Engineering a nanobody against a secreted actinomycete protein

A strand-borne tryptophan stands out among the loops that form this site on a secreted protein from Actinomycetes. The binder is a nanobody. All structures and binding effects here are computational predictions from modelled interfaces, not measurements.

Target, possibly one domain of the protein: MRKTLAAAATLGLATLGVLVPASGAQASAACDNAWHSAASGYFYAYDYDNCSGQLGRDADNDAHWADSSGAFQGGDNDDAQSLLHKGTSGMAVKVYQHANYGGGHACLAKSEYYMSDLSGHKFSNGAWVNASISSHKWVWHADCGKFLDS

Starting nanobody: QVQLVESGGGLVQAGDSLRLSCAASGRTDSTYYMGWFRQALGKEREFVAVIRWSDDSTYYTDSVKGRFTISRDNAKNTVYLQMNSLKPEDTAVYYCARSEFSGIGGFGDVDAYDYWGQGTQVTVSS

Predicted complex (target, then binder):
Amino acid sequence: MRKTLAAAATLGLATLGVLVPASGAQASAACDNAWHSAASGYFYAYDYDNCSGQLGRDADNDAHWADSSGAFQGGDNDDAQSLLHKGTSGMAVKVYQHANYGGGHACLAKSEYYMSDLSGHKFSNGAWVNASISSHKWVWHADCGKFLDS
Amino acid sequence: QVQLVESGGGLVQAGDSLRLSCAASGRTDSTYYMGWFRQALGKEREFVAVIRWSDDSTYYTDSVKGRFTISRDNAKNTVYLQMNSLKPEDTAVYYCARSEFSGIGGFGDVDAYDYWGQGTQVTVSS
């Protein structure tokens, strides 16, 4: 490991079995709690892992996380490290690398519930998803080229 | 007061068609979704079809896609459900519903709907 302090923090992660699978697919107690309290019909994005530091929530589409309109604005752009899907329409949330639904993309399905850690996940074009989302859209599963999975 | 009145239910045979109507009275300026849910005996109320008021986008549950068509008459504040190729599993009480919830992510949730009709029975015999 690069740092002993990080190893000590990993030791403090005695719930290490949750993080050791190193997949971002593992359950998270914080995300489980966020899921149960989340508003039905909404997609959430968070500044930190484990559904911490909510950036915003949206029941609709947002073509520009960076502009001054929509559920995500300004600094929310390129900040998301975890996501949560509490939609009820049967649709997935397709997240995009660039504004206006551009660049690489990946979908979060309802059946995944959340992504507690976007680290290690890639868009359809091979770019890293973590802290790189700029737009999102609700789509049918058939319109997804790639899914974020645990 | 917003009121929703359904009509057009009945008893039919498998393969038949029915057309349900739902007339809304009262204010409609906050309507975002209007459409249909159904509840079969012993089951929970489930999403069937809705139309988005702003752009006429339509959404259907998988089991009815290709057989049911939702439409509206803007001038009459009325939605219709054309139900073709009916099957016994379509037997249910059909409820008209209207929502002030504007999002795409939530239109399948009964709790997103603020106004409900009293329901119309559709029975499809085999």

Residues are numbered sequentially along each chain, not by an antibody scheme. In the starting design, the first lead, CDR3 residue Ile104 rests against that tryptophan, target Trp138, and against Met91. The CDR3 backbone hydrogen-bonds to target Ala59, Thr88 and Ser89. In CDR2, Arg52 forms a salt bridge with target Asp60, and Tyr59 lies against target Met91 and Trp140. All mutations are in the binder.

1. Ile104Pro/Gly108Pro/Asp109Asn is expected to reduce affinity sharply. The mutant cannot be placed reliably, so its contacts are unknown. Ile104 had made backbone hydrogen bonds to target Ala59 and Ser89, and Asp109 had bonded to Ser40. Proline lacks an amide hydrogen and restricts the backbone, which may disrupt the pairing at 104, although the mutations cannot be separated.

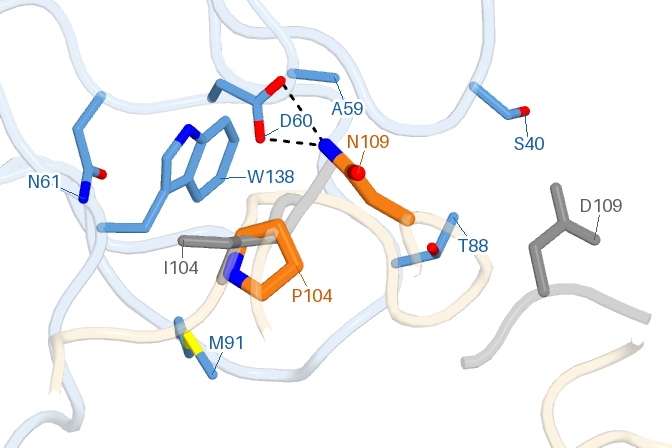
Ile104Pro and Asp109Asn near target Ser40, Ala59, Thr88 and Trp138, with old side chains gray, new ones orange and target residues blue. The close-ups each come from a single predicted structure, whose polar contacts are dashed; the text follows the consensus of the predictions, so the two can differ.

2. Phe101Trp/Ile104Val is expected to reduce affinity. Trp101 touches target Tyr42 and Ala59, as phenylalanine did. Val104 keeps the backbone bonds and the contact with target Trp138 but, being one carbon smaller, no longer reaches Met91. That lost packing may be the cost in this setting.

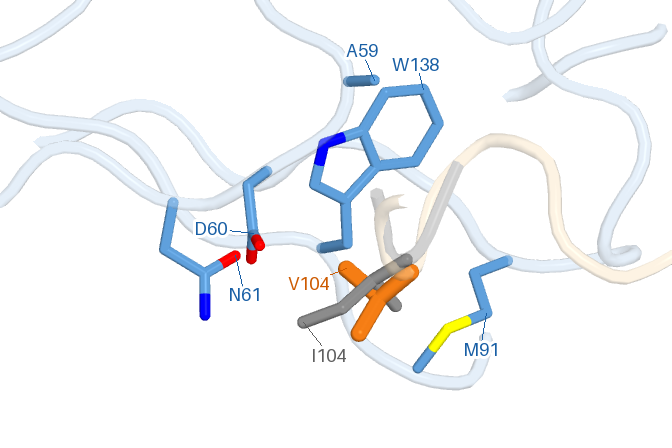
Ile104Val beside target Ala59, Met91 and Trp138.

3. With Ile104Trp/Gly108Thr, a large reduction in affinity is expected. No dependable binding geometry emerges. The double ring of tryptophan may fit poorly where isoleucine met target Met91 and Trp138, or threonine may distort the loop where glycine skimmed Thr88 and Ser89.

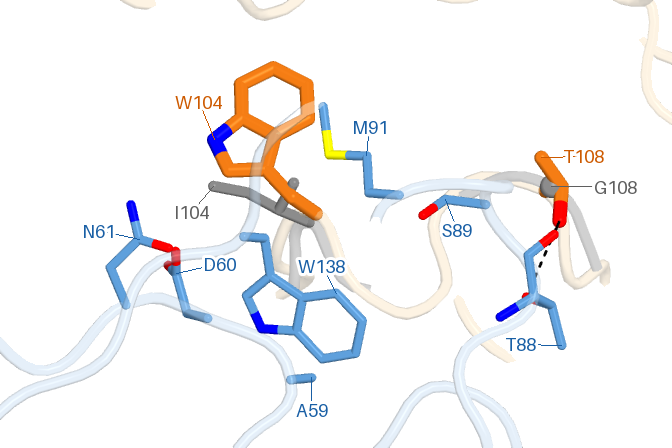
Ile104Trp and Gly108Thr near target Thr88, Ser89, Met91 and Trp138.

4. Gly105Met/Phe107Thr is expected to reduce affinity greatly, and the mutant's placement is uncertain. In the current lead, Gly105 pairs its backbone with those of target Ala59, Thr88 and Ser89, while Phe107 leans on Ser89. So close an approach probably leaves little room for methionine, though losing the aromatic ring may also matter.

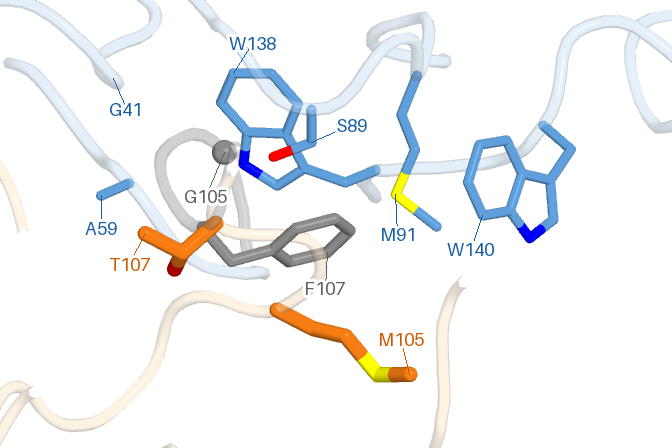
Gly105Met and Phe107Thr, laid onto the current lead's pose, near target Gly41, Ala59, Ser89 and Trp138.

5. For Gly105His/Gly108Thr, the expected result is much reduced affinity. The model offers no trustworthy complex. A histidine ring could push position 105 away from its backbone partners on the target, but Gly108Thr, also present in mutant 3, may share the responsibility.

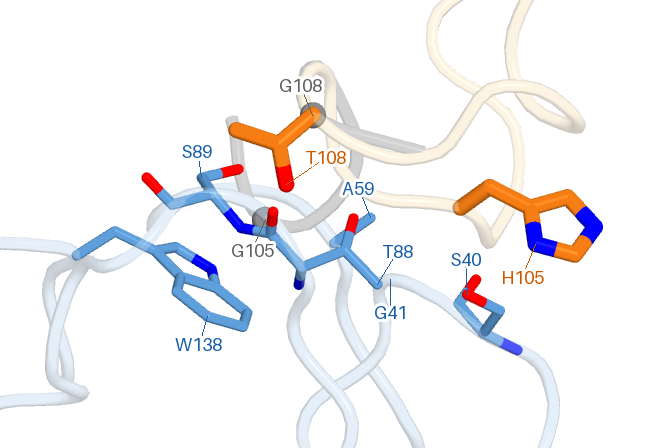
Gly105His and Gly108Thr, laid onto the current lead's pose, near target Ala59, Thr88, Ser89 and Trp138.

6. Tyr59Arg/Asp109Leu is expected to reduce affinity. Arg59 only grazes target Ser89 and Trp140, where tyrosine covered Met91 and Trp140. Leu109, whose side chain cannot hydrogen-bond, leaves target Ser40 and Thr88 for Gly41 and Tyr42. The nanobody shifts, breaking its Arg52 salt bridge and costing Ile104 its bond to target Ala59 and its packing against Met91.

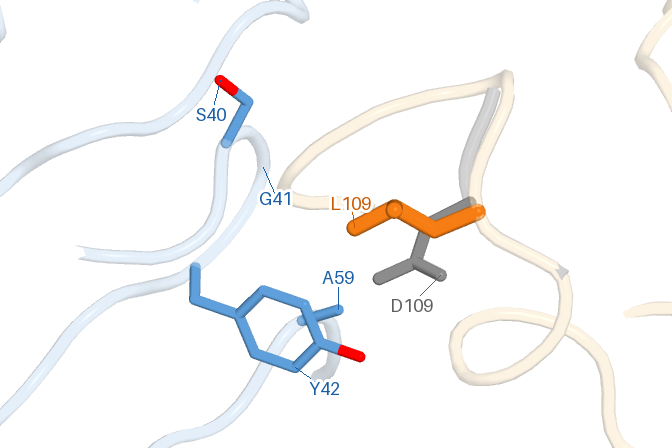
Asp109Leu near target Ser40, Gly41 and Tyr42, with the old binder laid onto the new pose.

7. Gly108Pro/Ala112Lys is expected to enhance affinity. Pro108 settles against target Thr88 and Ser89, which glycine hardly reached, and may stiffen the loop. Lys112 hydrogen-bonds to the backbone of target Ser40, where alanine had no lasting contact. Binder Asp109 gains a side-chain bond to target Thr88, while the backbones of Gly106 and Asp109 lose theirs to it. This mutant becomes the current lead.

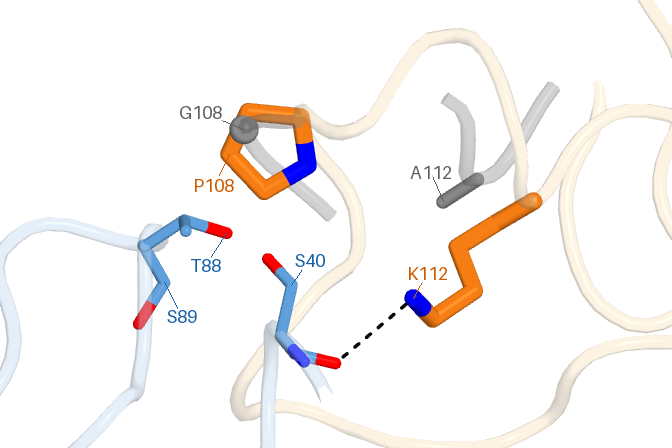
Gly108Pro and Ala112Lys beside target Ser40, Thr88 and Ser89.

8. Gly103Lys/Asp109Glu is expected to reduce affinity steeply. No reliable bound arrangement is found. Glutamate keeps the charge but may be too long to bond to target Ser40 and Thr88 as aspartate did. Lysine also adds bulk where Gly103 passed lightly over target Ala59 and Asp60.

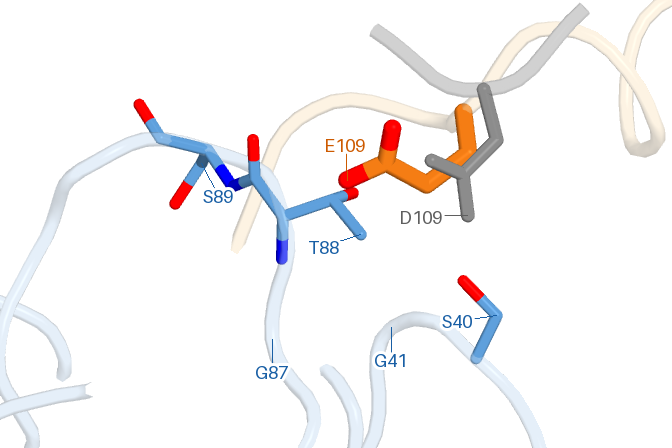
Asp109Glu, laid onto the current lead's pose, near target Ser40, Gly41 and Thr88.

9. A large reduction in affinity is expected from Phe101Trp/Pro108His/Lys112Leu. Trp101 adds a hydrogen bond to target Tyr42, and His108 adds one to the Thr88 backbone. However, Leu112 forfeits the bond to target Ser40, and binder Asp109 loses its hold on Thr88. These losses, with the removal of proline, apparently outweigh the gains.

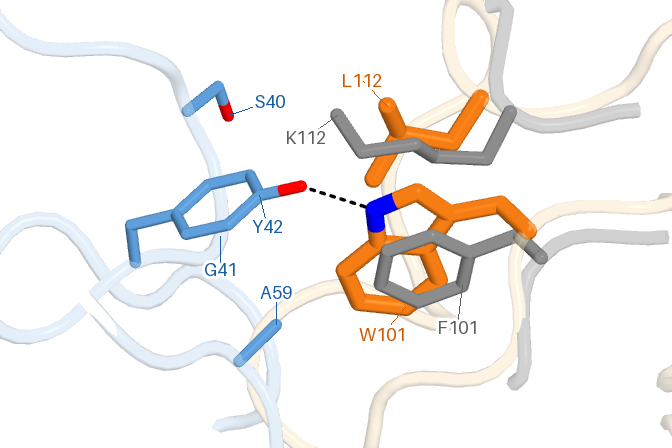
Phe101Trp and Lys112Leu near target Ser40, Gly41, Tyr42 and Ala59.

10. Ser102Tyr/Gly103Asp is expected to reduce affinity substantially. Both positions go from glancing contact to packing, Tyr102 against target Asp60 and Asp103 against Ala59, but binder Phe101 loses Ala59. A carboxylate near target Asp60 may be repelled, or the loop may need glycine's flexibility. Added contact is not necessarily favorable contact.

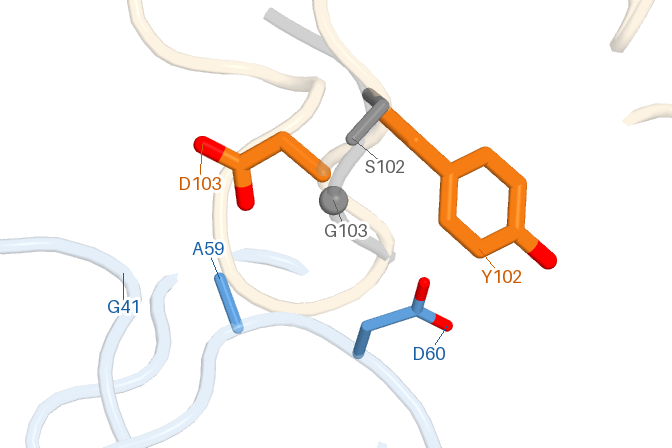
Ser102Tyr and Gly103Asp beside target Gly41, Ala59 and Asp60.

11. Phe101Trp/Ile104Tyr is expected to enhance affinity. Trp101 stays against target Ala59 and hydrogen-bonds to Tyr42, which a phenyl ring cannot do. Tyr104 retains the backbone bonds and spreads across target Asp60, Asn61, Met91 and Trp138, whereas isoleucine in the current lead packs only against Trp138. Either change may contribute, and both are carried forward.

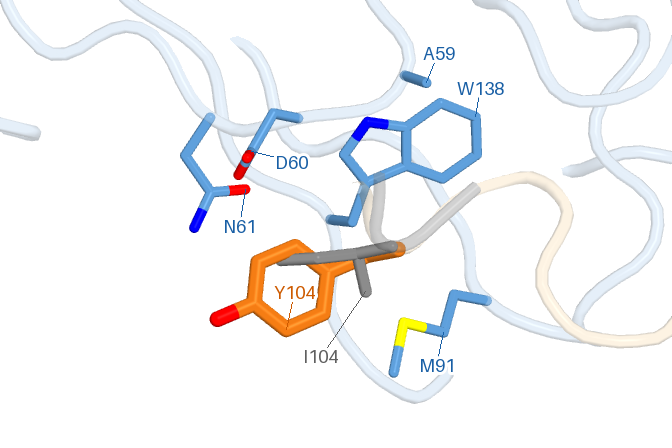
Ile104Tyr beside target Asp60, Asn61, Met91 and Trp138.

12. Trp101Leu/Asp109Asn is expected to reduce affinity severely, and the mutant has no well-defined placement. Leucine cannot reproduce the indole's bond to target Tyr42. Asparagine removes the charge from the group that bonded to target Ser40 and Thr88, plausibly weakening that anchor too.

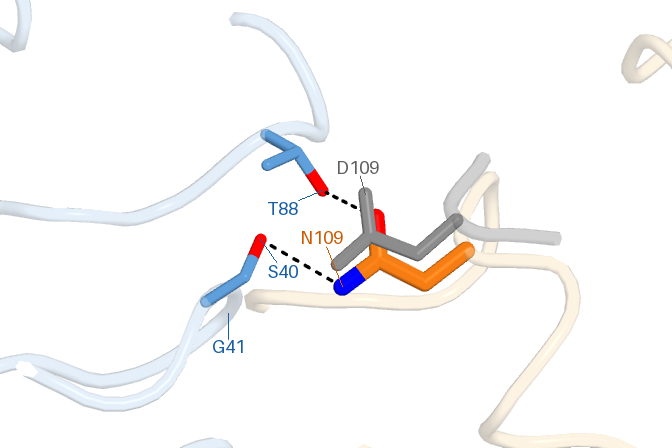
Asp109Asn near target Ser40, Gly41 and Thr88.

13. With Tyr32Lys/Tyr104Val/Asp111Gly, enhanced affinity is expected. Val104 keeps the backbone bonds and packing against target Met91 and Trp138, but gives up Asp60 and Asn61. Binder Gly105 loses a bond to target Thr88, though their backbones stay paired. Positions 32 and 111 have no persistent target contact before or after, so the contacts do not explain the gain. All three mutations enter the current lead.

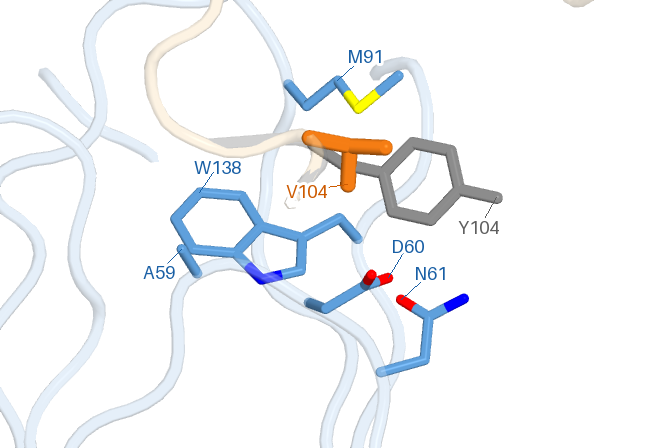
Tyr104Val beside target Asp60, Asn61, Met91 and Trp138.

14. Gly105Ala/Pro108Leu is expected to reduce affinity sharply. Ala105 preserves the backbone pairing and presses its methyl group against target Gly41, Ala59 and Trp138. Leu108 touches target Ser89 but loses proline's contact with Thr88. Even a methyl may strain the fit at 105, or the loop may suffer without proline.

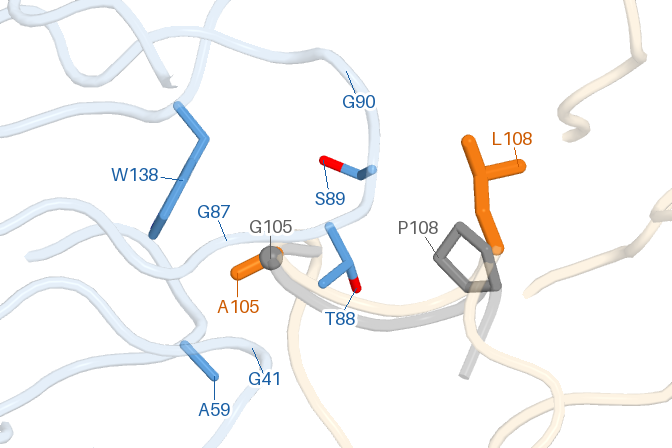
Gly105Ala and Pro108Leu near target Gly41, Ala59, Thr88, Ser89 and Trp138.

15. Trp101Phe/Val104Ile is expected to reduce affinity greatly. Phe101 loses steady contact with target Tyr42 and Ala59, and binder Tyr59 leaves target Met91, although Ile104 gains contact with Asp60. This mutant reverses the mutations of mutant 2, yet both directions are unfavorable. The value of the pair therefore seems to depend on the changes since made elsewhere.

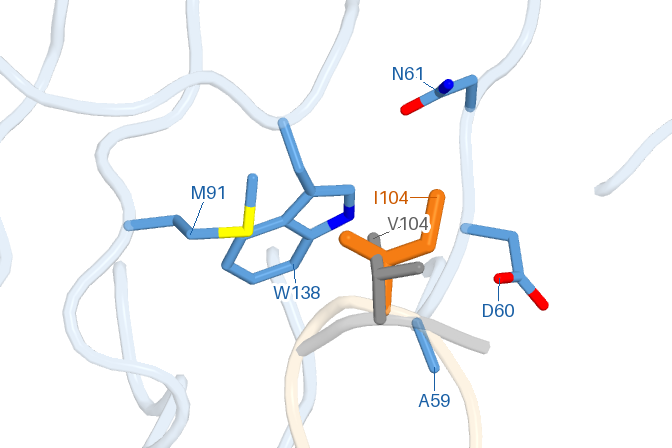
Val104Ile beside target Ala59, Asp60, Met91 and Trp138.

The best design overall is mutant 13, which carries Tyr32Lys/Phe101Trp/Ile104Val/Gly108Pro/Asp111Gly/Ala112Lys relative to the start. Its interface is modelled with confidence, and its predicted affinity is far higher than the starting nanobody's.

Final nanobody: QVQLVESGGGLVQAGDSLRLSCAASGRTDSTKYMGWFRQALGKEREFVAVIRWSDDSTYYTDSVKGRFTISRDNAKNTVYLQMNSLKPEDTAVYYCARSEWSGVGGFPDVGKYDYWGQGTQVTVSS

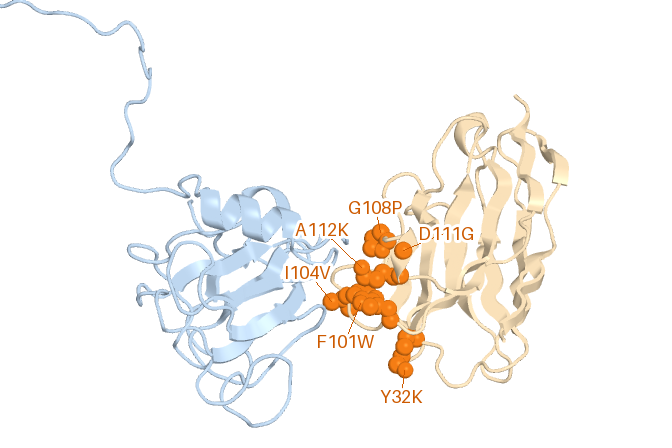
The final complex, with the target pale blue, the binder pale orange and side chains that differ from the start as orange spheres.

The predictions favor a CDR3 whose backbone at 104 and 105 hydrogen-bonds to target Ala59, Thr88 and Ser89, with glycine at 105. Position 104 needs to pack against target Trp138 and preferably Met91. Valine serves in the best design, and isoleucine and tyrosine fit in other backgrounds. Around this core, the favored binder residues are Trp101 bonding to target Tyr42, Pro108 against Thr88 and Ser89, Asp109 bridging Ser40 and Thr88, and Lys112 reaching the Ser40 backbone. Binder Phe107 covers target Ser89, while CDR2 supplies a positive Arg52 for target Asp60 and an aromatic Tyr59 for Met91 and Trp140.

The predictions disfavor replacing the binder's glycines at 103 and 105, exchanging Asp109 even for asparagine or glutamate, and placing proline or tryptophan at 104. Because every mutant combines mutations, each preference is an inference that may change with the surrounding loop.